The target is a bacterial plasmid stabilization protein, possibly one domain of it.

Target sequence: MAKPVRLRQLAAADLDDASEYYRREAGEQTALDFVDAVERGIKRLRRNPQVGSLRFAYELAIPDLRAWPLERFPDVVFYVITDEEIDVWRVLHTRRDVPATIESPEA

Starting binder, a 70-residue minibinder: MTTKKELGRALRNFDEGVLKNVKRFVELAKKAGLSKEEYEKIAYKLYDAHFEAKLEVVDKFPDDDSFYIN

This is the structural model for those sequences.
Amino acid sequence: MAKPVRLRQLAAADLDDASEYYRREAGEQTALDFVDAVERGIKRLRRNPQVGSLRFAYELAIPDLRAWPLERFPDVVFYVITDEEIDVWRVLHTRRDVPATIESPEA
Amino acid sequence: MTTKKELGRALRNFDEGVLKNVKRFVELAKKAGLSKEEYEKIAYKLYDAHFEAKLEVVDKFPDDDSFYIN
Repeated sequence: MAKPVRLRQLAAADLDDASEYYRREAGEQTALDFVDAVERGIKRLRRNPQVGSLRFAYELAIPDLRAWPLERFPDVVFYVITDEEIDVWRVLHTRRDVPATIESPEA
Repeated sequence: MTTKKELGRALRNFDEGVLKNVKRFVELAKKAGLSKEEYEKIAYKLYDAHFEAKLEVVDKFPDDDSFYIN
């Protein structure tokens, strides 16, 4: 049974911030393209949630953390798969925004 | 069980295998005297290759909901 995708508040804020950044720095069309990339990424996550990279589970020592890079953009969706849902924690620009650690926003 | 469903299960098993085998590799690399930079570079290559391989397989079946069973 397919699991729902949950965007945590911090992940939703990440998306808003990134969209505004791209609109200001690269124009309205780029911001629209970013939104399209996010929608395509969510669709792929729902279909194939286990494909995401395990590199950050190792790098950040966070069990089961997966990373899905967006098409055409340097932003990465960080999520875990639970029994109930695909739980999206953050959406971060890999060169500027990935901290030394990532914590569950509501942990 | 169909062959595609079995392939999807095999890919799930590769996740656990990669996590276990890279962890074991890192443990042995530390004991053998590789620096953190050295063994992490190899570990990242293994995780990246694993991700790229999974993506290649799932992209062959873009409309098949049976491929990854939760």

Every structure and every binding outcome below is computed; none has been measured in the laboratory.

Q: Does binding survive p.Arg12Met/p.Leu55Phe intact? In the starting design, binder Arg12 lies in the first helix and packs against target Gln50. Binder Leu55, in the second helix, packs against target Val51.

A: No, it is predicted to weaken greatly, and the starting design remains the best design so far. The mutant has no reliably predicted bound arrangement, so its new contacts can't be read. One substitution removes a positive charge and the other puts a bulky ring where a smaller side chain sat. Either could plausibly hurt, and the pair doesn't show which does.

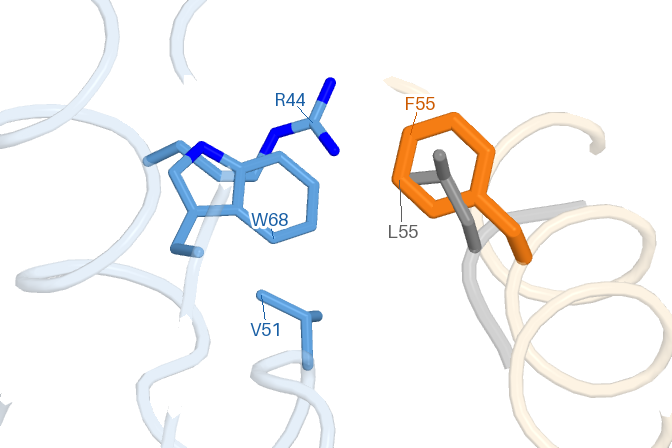
Close-up of p.Leu55Phe with target residues Arg44, Val51 and Trp68; the old side chain is gray, the new one orange and the target's residues blue. These views use one predicted model apiece and draw its polar contacts as dashes; some don't hold up in repeat predictions, and the text doesn't count them.

Q: I'm planning to introduce p.Arg12Lys/p.Tyr47Glu. What happens to binding? Binder Arg12 packs on target Gln50. Binder Tyr47, in the second helix, packs on target Leu54, Arg55 and Tyr58.

A: Binding is predicted to decrease, and the best design so far stands. Again the model settles on no trustworthy pose. Lysine keeps the positive charge at position 12, whereas glutamate replaces an aromatic ring with a smaller, charged group. Loss of that ring's packing is a likely contributor, though the two substitutions aren't separated.

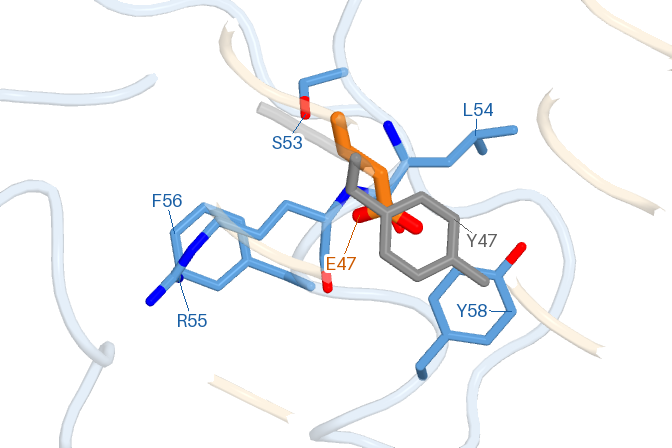
Close-up of p.Tyr47Glu with target residues Ser53, Leu54, Arg55, Phe56 and Tyr58.

Q: Claim: the p.Lys54Gln mutant is a better binder than the best design so far. Agree or disagree? Binder Lys54, in the second helix, uses its side chain to hydrogen-bond to the target backbone at Gln50, Val51 and Gly52. It also packs on Val51, and its positive charge sits close to that of target Arg66.

A: Disagree; it is predicted to bind far worse, so lysine stays. Removing a positive charge near Arg66 might have looked helpful, yet the mutant yields no dependable pose. This is a single substitution, so the loss belongs to it. Glutamine is shorter than lysine and probably can't keep the same set of backbone hydrogen bonds.

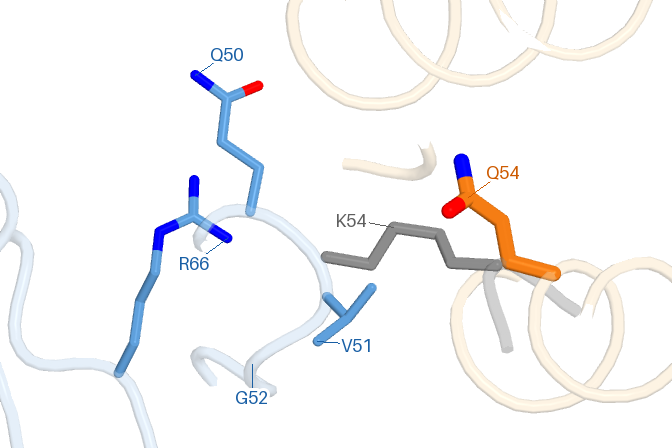
Close-up of p.Lys54Gln with target residues Gln50, Val51, Gly52 and Arg66.

Q: Does binding survive p.Tyr39Met intact? Binder Tyr39, early in the second helix, makes only marginal contact with target Tyr58.

A: No, it is predicted to weaken, and the best design so far is unchanged. The mutant's position on the target isn't predicted with confidence. The change swaps an aromatic side chain for a flexible, nonpolar one, but so slight a contact doesn't readily explain the loss.

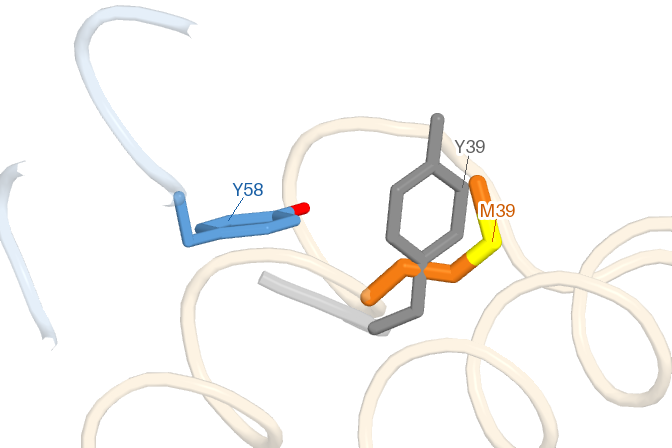
Close-up of p.Tyr39Met, with the mutant laid onto the earlier design's pose, and target residue Tyr58.

Q: I'm planning to introduce p.Glu40Ala/p.Asp63Asn. What happens to binding? Binder Glu40, in the second helix, grazes target Tyr58. Binder Asp63, in the loop after that helix, lies at the edge of contact with target Arg47.

A: Binding is predicted to decrease, so neither substitution is kept. No firm pose emerges for the mutant. Both changes remove a negative charge, and this face of the target is rich in arginine, so weaker charge attraction is a reasonable inference. How much each position contributes is unknown.

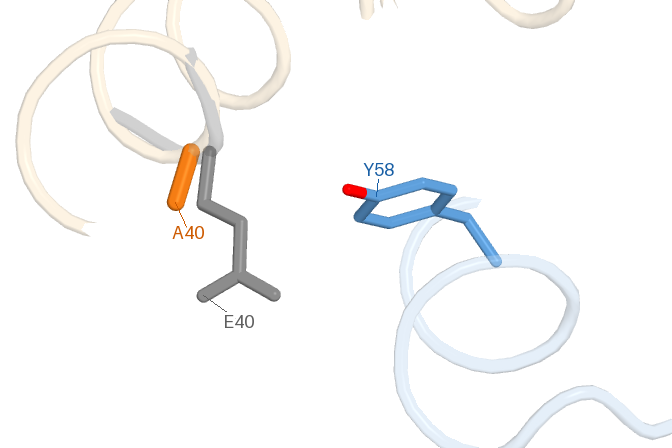
Close-up of p.Glu40Ala, with the mutant laid onto the earlier design's pose, and target residue Tyr58.

Q: Claim: the p.Tyr44Trp/p.Leu55Arg mutant is a better binder than the best design so far. Agree or disagree? Binder Tyr44, in the second helix, packs on target Arg55, Tyr58 and Glu59. Binder Leu55 packs on target Val51.

A: Disagree; it is predicted to bind worse, and the best design so far holds its place. The mutant's contacts can't be assigned with confidence. Tryptophan is still aromatic but larger, while arginine brings a positive charge to a spot where leucine met a nonpolar valine. The second change looks the harsher mismatch, but that is inference, not an isolated result.

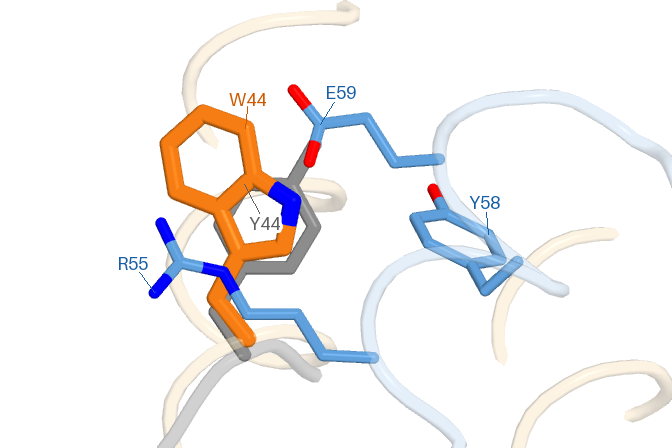
Close-up of p.Tyr44Trp with target residues Arg55, Tyr58 and Glu59.

Q: Does binding survive p.Asp48Leu/p.Phe67Leu intact? Binder Asp48, in the second helix, forms a salt bridge with target Arg55. Binder Phe67, in the C-terminal loop, has no steady contact with the target.

A: No, it is predicted to weaken greatly, and both original residues stay. The model finds no convincing pose. Leucine carries no charge, so it can't form the salt bridge to Arg55, which probably accounts for part of the loss. A contribution from position 67 can't be excluded.

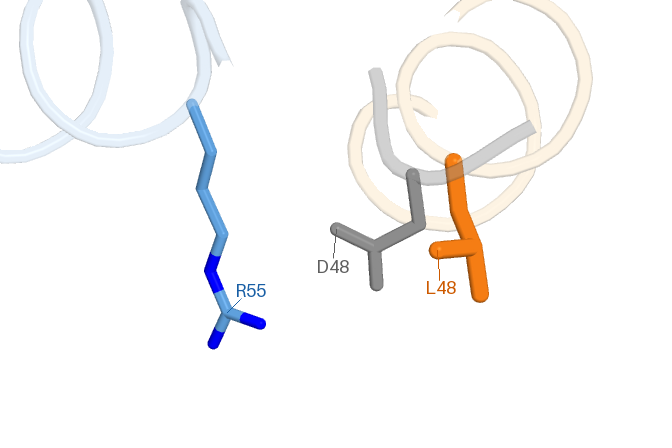
Close-up of p.Asp48Leu, with the mutant laid onto the earlier design's pose, and target residue Arg55.

Q: I'm planning to introduce p.Gly17Ala/p.Leu19Gln. What happens to binding? Both residues are in the first helix. Binder Gly17 has no steady target contact, while binder Leu19 packs on target Leu54.

A: Binding is predicted to increase, and this mutant becomes the best design so far. Ala17 still makes no steady contact, and Gln19 still packs on Leu54. Elsewhere, binder Val22 now packs on target Tyr58. That added nonpolar contact may help, but the pair leaves open which substitution matters.

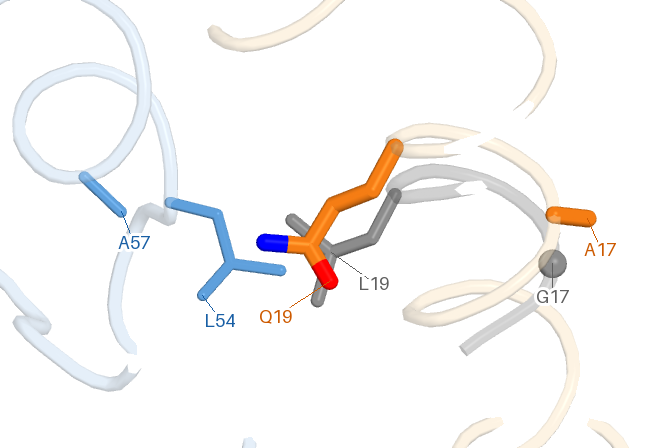
Close-up of p.Gly17Ala and p.Leu19Gln with target residues Leu54 and Ala57.

Q: Claim: the p.Asn13Leu mutant is a better binder than the best design so far. Agree or disagree? Binder Asn13, in the first helix, has no steady contact with the target.

A: Disagree; it is predicted to be about equal, so asparagine is retained. Leu13 doesn't reach the target either. With no contact before or after, a neutral result is unsurprising.

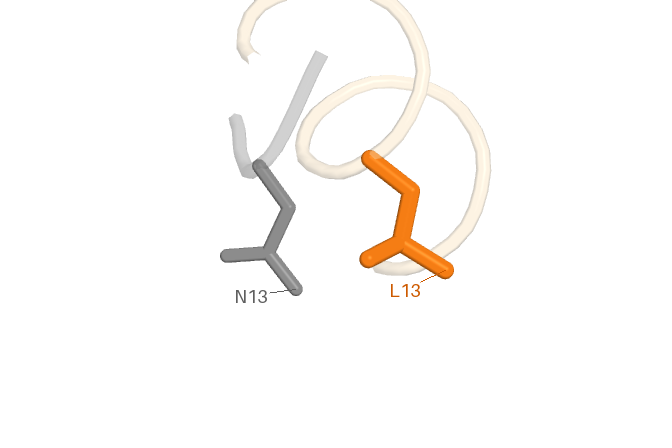
Close-up of p.Asn13Leu, with no target residue close enough to be drawn.

Q: Does binding survive p.Tyr47Lys/p.Asp59Glu intact? Binder Tyr47 packs on target Leu54, Arg55 and Tyr58. Binder Asp59, near the end of the second helix, forms a salt bridge with target Arg44.

A: No, it is predicted to weaken greatly, and the best design so far is unchanged. The mutant has no pose worth trusting. Lysine lacks tyrosine's ring and places a positive charge near target Arg55, a likely source of trouble. Glutamate keeps the negative charge at 59 but is longer, and its share of the loss is unresolved.

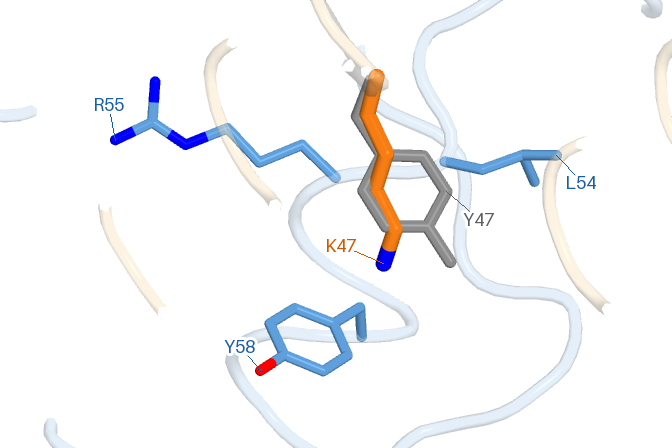
Close-up of p.Tyr47Lys, with the mutant laid onto the earlier design's pose, and target residues Leu54, Arg55 and Tyr58.

Q: I'm planning to introduce p.Ala32Leu. What happens to binding? Binder Ala32, toward the end of the first helix, has no steady contact with the target.

A: Binding is predicted to increase, and the mutant is carried forward as the best design so far. Leu32 doesn't touch the target steadily either, so the interface contacts don't explain the gain. The larger nonpolar side chain may help the binder hold its own shape, but that is only a possibility.

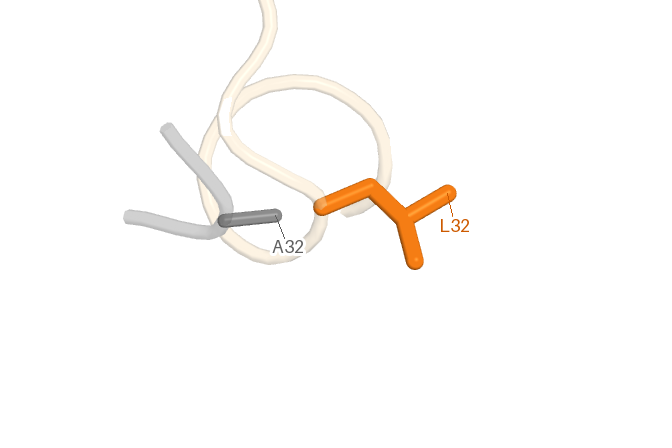
Close-up of p.Ala32Leu, with no target residue close enough to be drawn.

Q: Claim: the p.Ala43Asp/p.His50Phe mutant is a better binder than the best design so far. Agree or disagree? Both residues are in the second helix. Binder Ala43 packs on target Tyr58, and binder His50 only skims target Leu54.

A: Disagree; it is predicted to bind far worse, and neither change is kept. No settled pose is available to show new contacts. Aspartate puts a charge where a small nonpolar side chain met an aromatic ring, which likely costs packing. The bulkier Phe50 might also contribute.

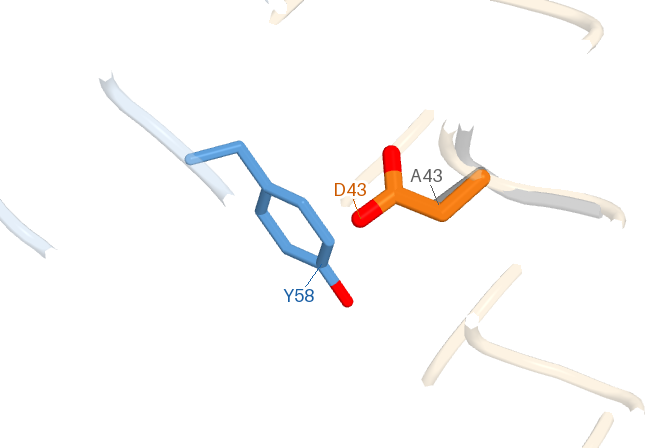
Close-up of p.Ala43Asp, with the mutant laid onto the earlier design's pose, and target residue Tyr58.

Q: Does binding survive p.Val58Pro intact? Binder Val58, late in the second helix, packs on target Asn48 and Val51.

A: Yes, it is predicted to stay about the same, though it doesn't displace the best design so far. Pro58 has no steady target contact, and the whole pose shifts. Binder Leu55 no longer packs on Val51, and binder Asp63 loses a salt bridge with target Arg47. In return, the backbone of binder Asp59 hydrogen-bonds to Arg47. The gain may partly offset the losses, but the contacts alone don't settle it.

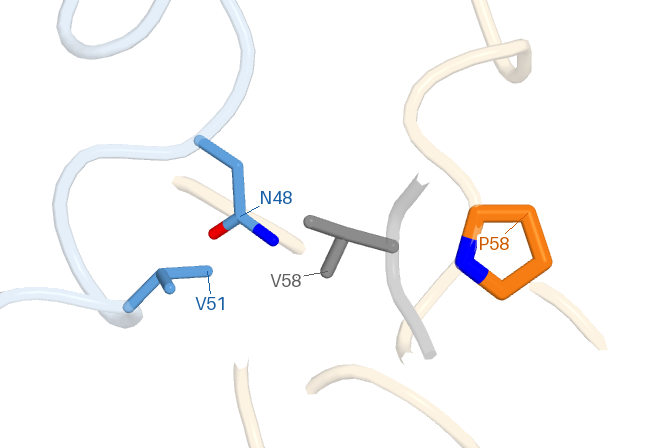
Close-up of p.Val58Pro with target residues Asn48 and Val51.

Q: I'm planning to introduce p.Leu11Tyr. What happens to binding? Binder Leu11, in the first helix, lightly touches target Gln50.

A: Binding is predicted to decrease sharply, so leucine remains. The mutant gives no clear pose. Tyrosine is much bulkier, and the site may lack room for it. As the only substitution made here, it carries the whole loss.

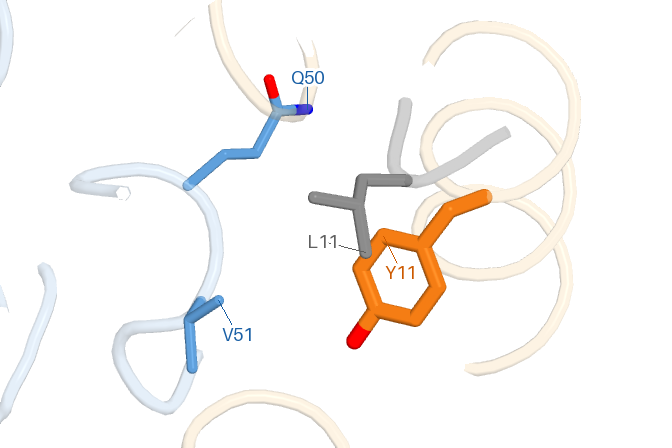
Close-up of p.Leu11Tyr, with the mutant laid onto the earlier design's pose, and target residues Gln50 and Val51.

Q: Claim: the p.Leu46Ile mutant is a better binder than the best design so far. Agree or disagree? Binder Leu46, in the second helix, has no steady contact with the target.

A: Agree, it is predicted to bind better, and it becomes the best design so far. Ile46 makes no steady target contact either. The two side chains are equally nonpolar and differ only in shape, so any benefit is probably indirect; the interface offers no explanation.

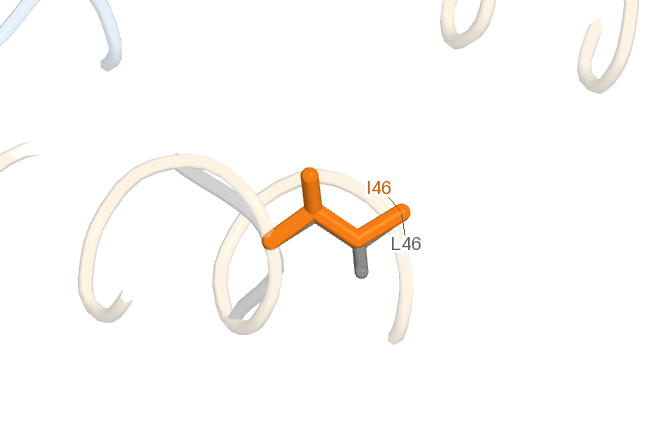
Close-up of p.Leu46Ile, with no target residue close enough to be drawn.

Q: Does binding survive p.Gln19Leu intact? This restores the starting residue at position 19 while Ala17 stays. Binder Gln19 packs on target Leu54.

A: No, it is predicted to weaken greatly, and glutamine stays. Leu19 still packs on Leu54, and binder Tyr68 gains packing on target Gln50, but binder Asp15 loses a hydrogen bond to Gln50. That lost polar contact may matter. With position 17 untouched, this mutant isolates position 19 and supports glutamine there.

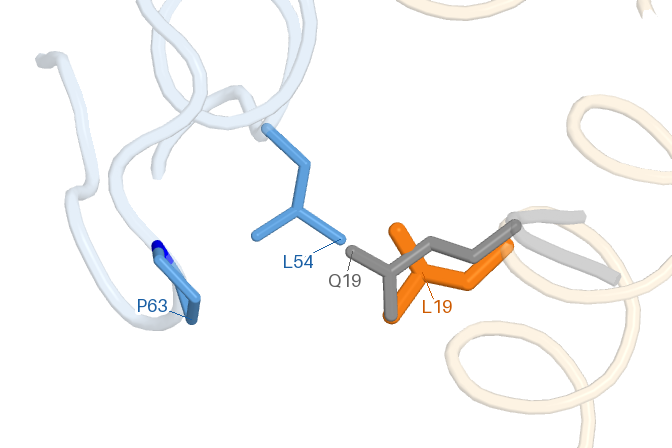
Close-up of p.Gln19Leu with target residues Leu54 and Pro63.

Q: I'm planning to introduce p.Glu6Leu/p.Arg24Lys. What happens to binding? Both binder residues are in the first helix, and neither has a steady target contact.

A: Binding is predicted to increase, and the mutant becomes the best design so far. Leu6 and Lys24 remain out of steady contact, while binder Glu40 now packs on target Tyr58. That contact may contribute, but how these distant changes produce it isn't clear, nor is which one matters.

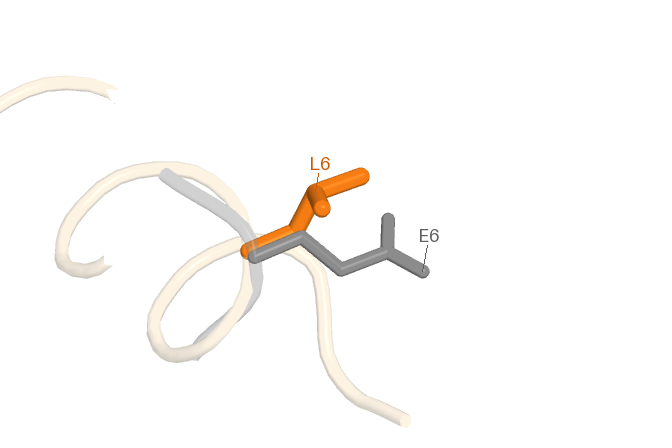
Close-up of p.Glu6Leu, with no target residue close enough to be drawn.

Q: Claim: the p.Tyr47Phe/p.Phe51Leu mutant is a better binder than the best design so far. Agree or disagree? Binder Tyr47 packs on target Leu54, Arg55 and Tyr58. Binder Phe51, also in the second helix, packs on target Val51, Gly52, Ser53, Trp68 and Pro69.

A: Disagree; it is predicted to bind worse, and both aromatic residues stay as they were. Phe47 keeps all three of its neighbors, but Leu51 loses contact with Trp68. Replacing a ring with a smaller side chain plausibly costs packing there, although removing tyrosine's hydroxyl could also play a part.

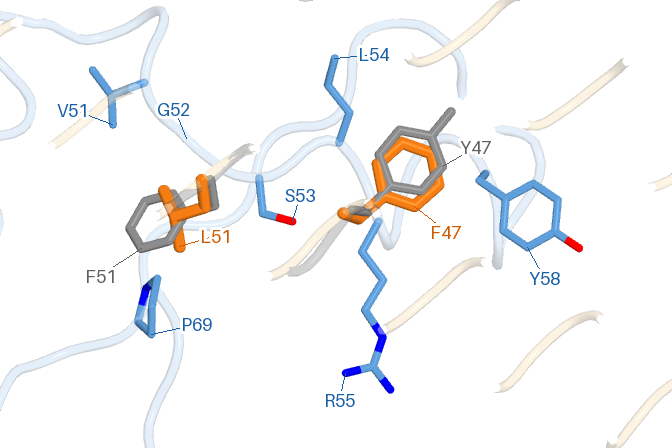
Close-up of p.Tyr47Phe and p.Phe51Leu with target residues Val51, Gly52, Ser53, Leu54, Arg55, Tyr58 and Pro69.

The overall best is therefore the mutant carrying p.Glu6Leu/p.Gly17Ala/p.Leu19Gln/p.Arg24Lys/p.Ala32Leu/p.Leu46Ile, predicted to bind far better than the starting design.

Final binder sequence: MTTKKLLGRALRNFDEAVQKNVKKFVELAKKLGLSKEEYEKIAYKIYDAHFEAKLEVVDKFPDDDSFYIN

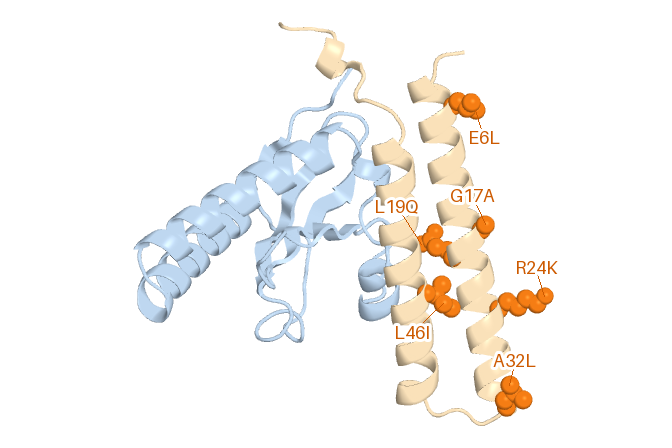
The whole final complex, with the target pale blue, the binder pale orange and the side chains that differ from the start shown as orange spheres.

Q: What does this target want from a binder?

A: The predictions favor a second helix that carries most of the interface. Its aromatic residues Tyr44, Tyr47 and Phe51 cover target residues from Val51 to Glu59, along with Trp68 and Pro69. Charged replacements at 47 fare badly in both mutants that contain them, though always beside another change. Small, nonpolar Ala43 suits target Tyr58, and medium-sized, nonpolar Leu55 suits Val51; neither position is tested alone.

Charge matters too. Asp48 and Asp59 pair with target Arg55 and Arg44, and Asp15 on the first helix pairs with Arg66, so negative side chains are favored there. Lys54 has the clearest case for a long, positive side chain, because glutamine alone is predicted to be far worse.

On the first helix, the predictions favor leucine over tyrosine at 11 and glutamine over leucine at 19. Arg12 is best left alone, though its replacements were never isolated. Val58 looks more forgiving, since proline there shifts the pose without a clear change in predicted binding.

What to avoid is bulk at position 11, loss of the lysine at 54, and charge where the binder meets nonpolar or aromatic target residues. Positions away from the target still deserve attention: leucine at 32 and isoleucine at 46 each bring a predicted gain that the contacts don't explain.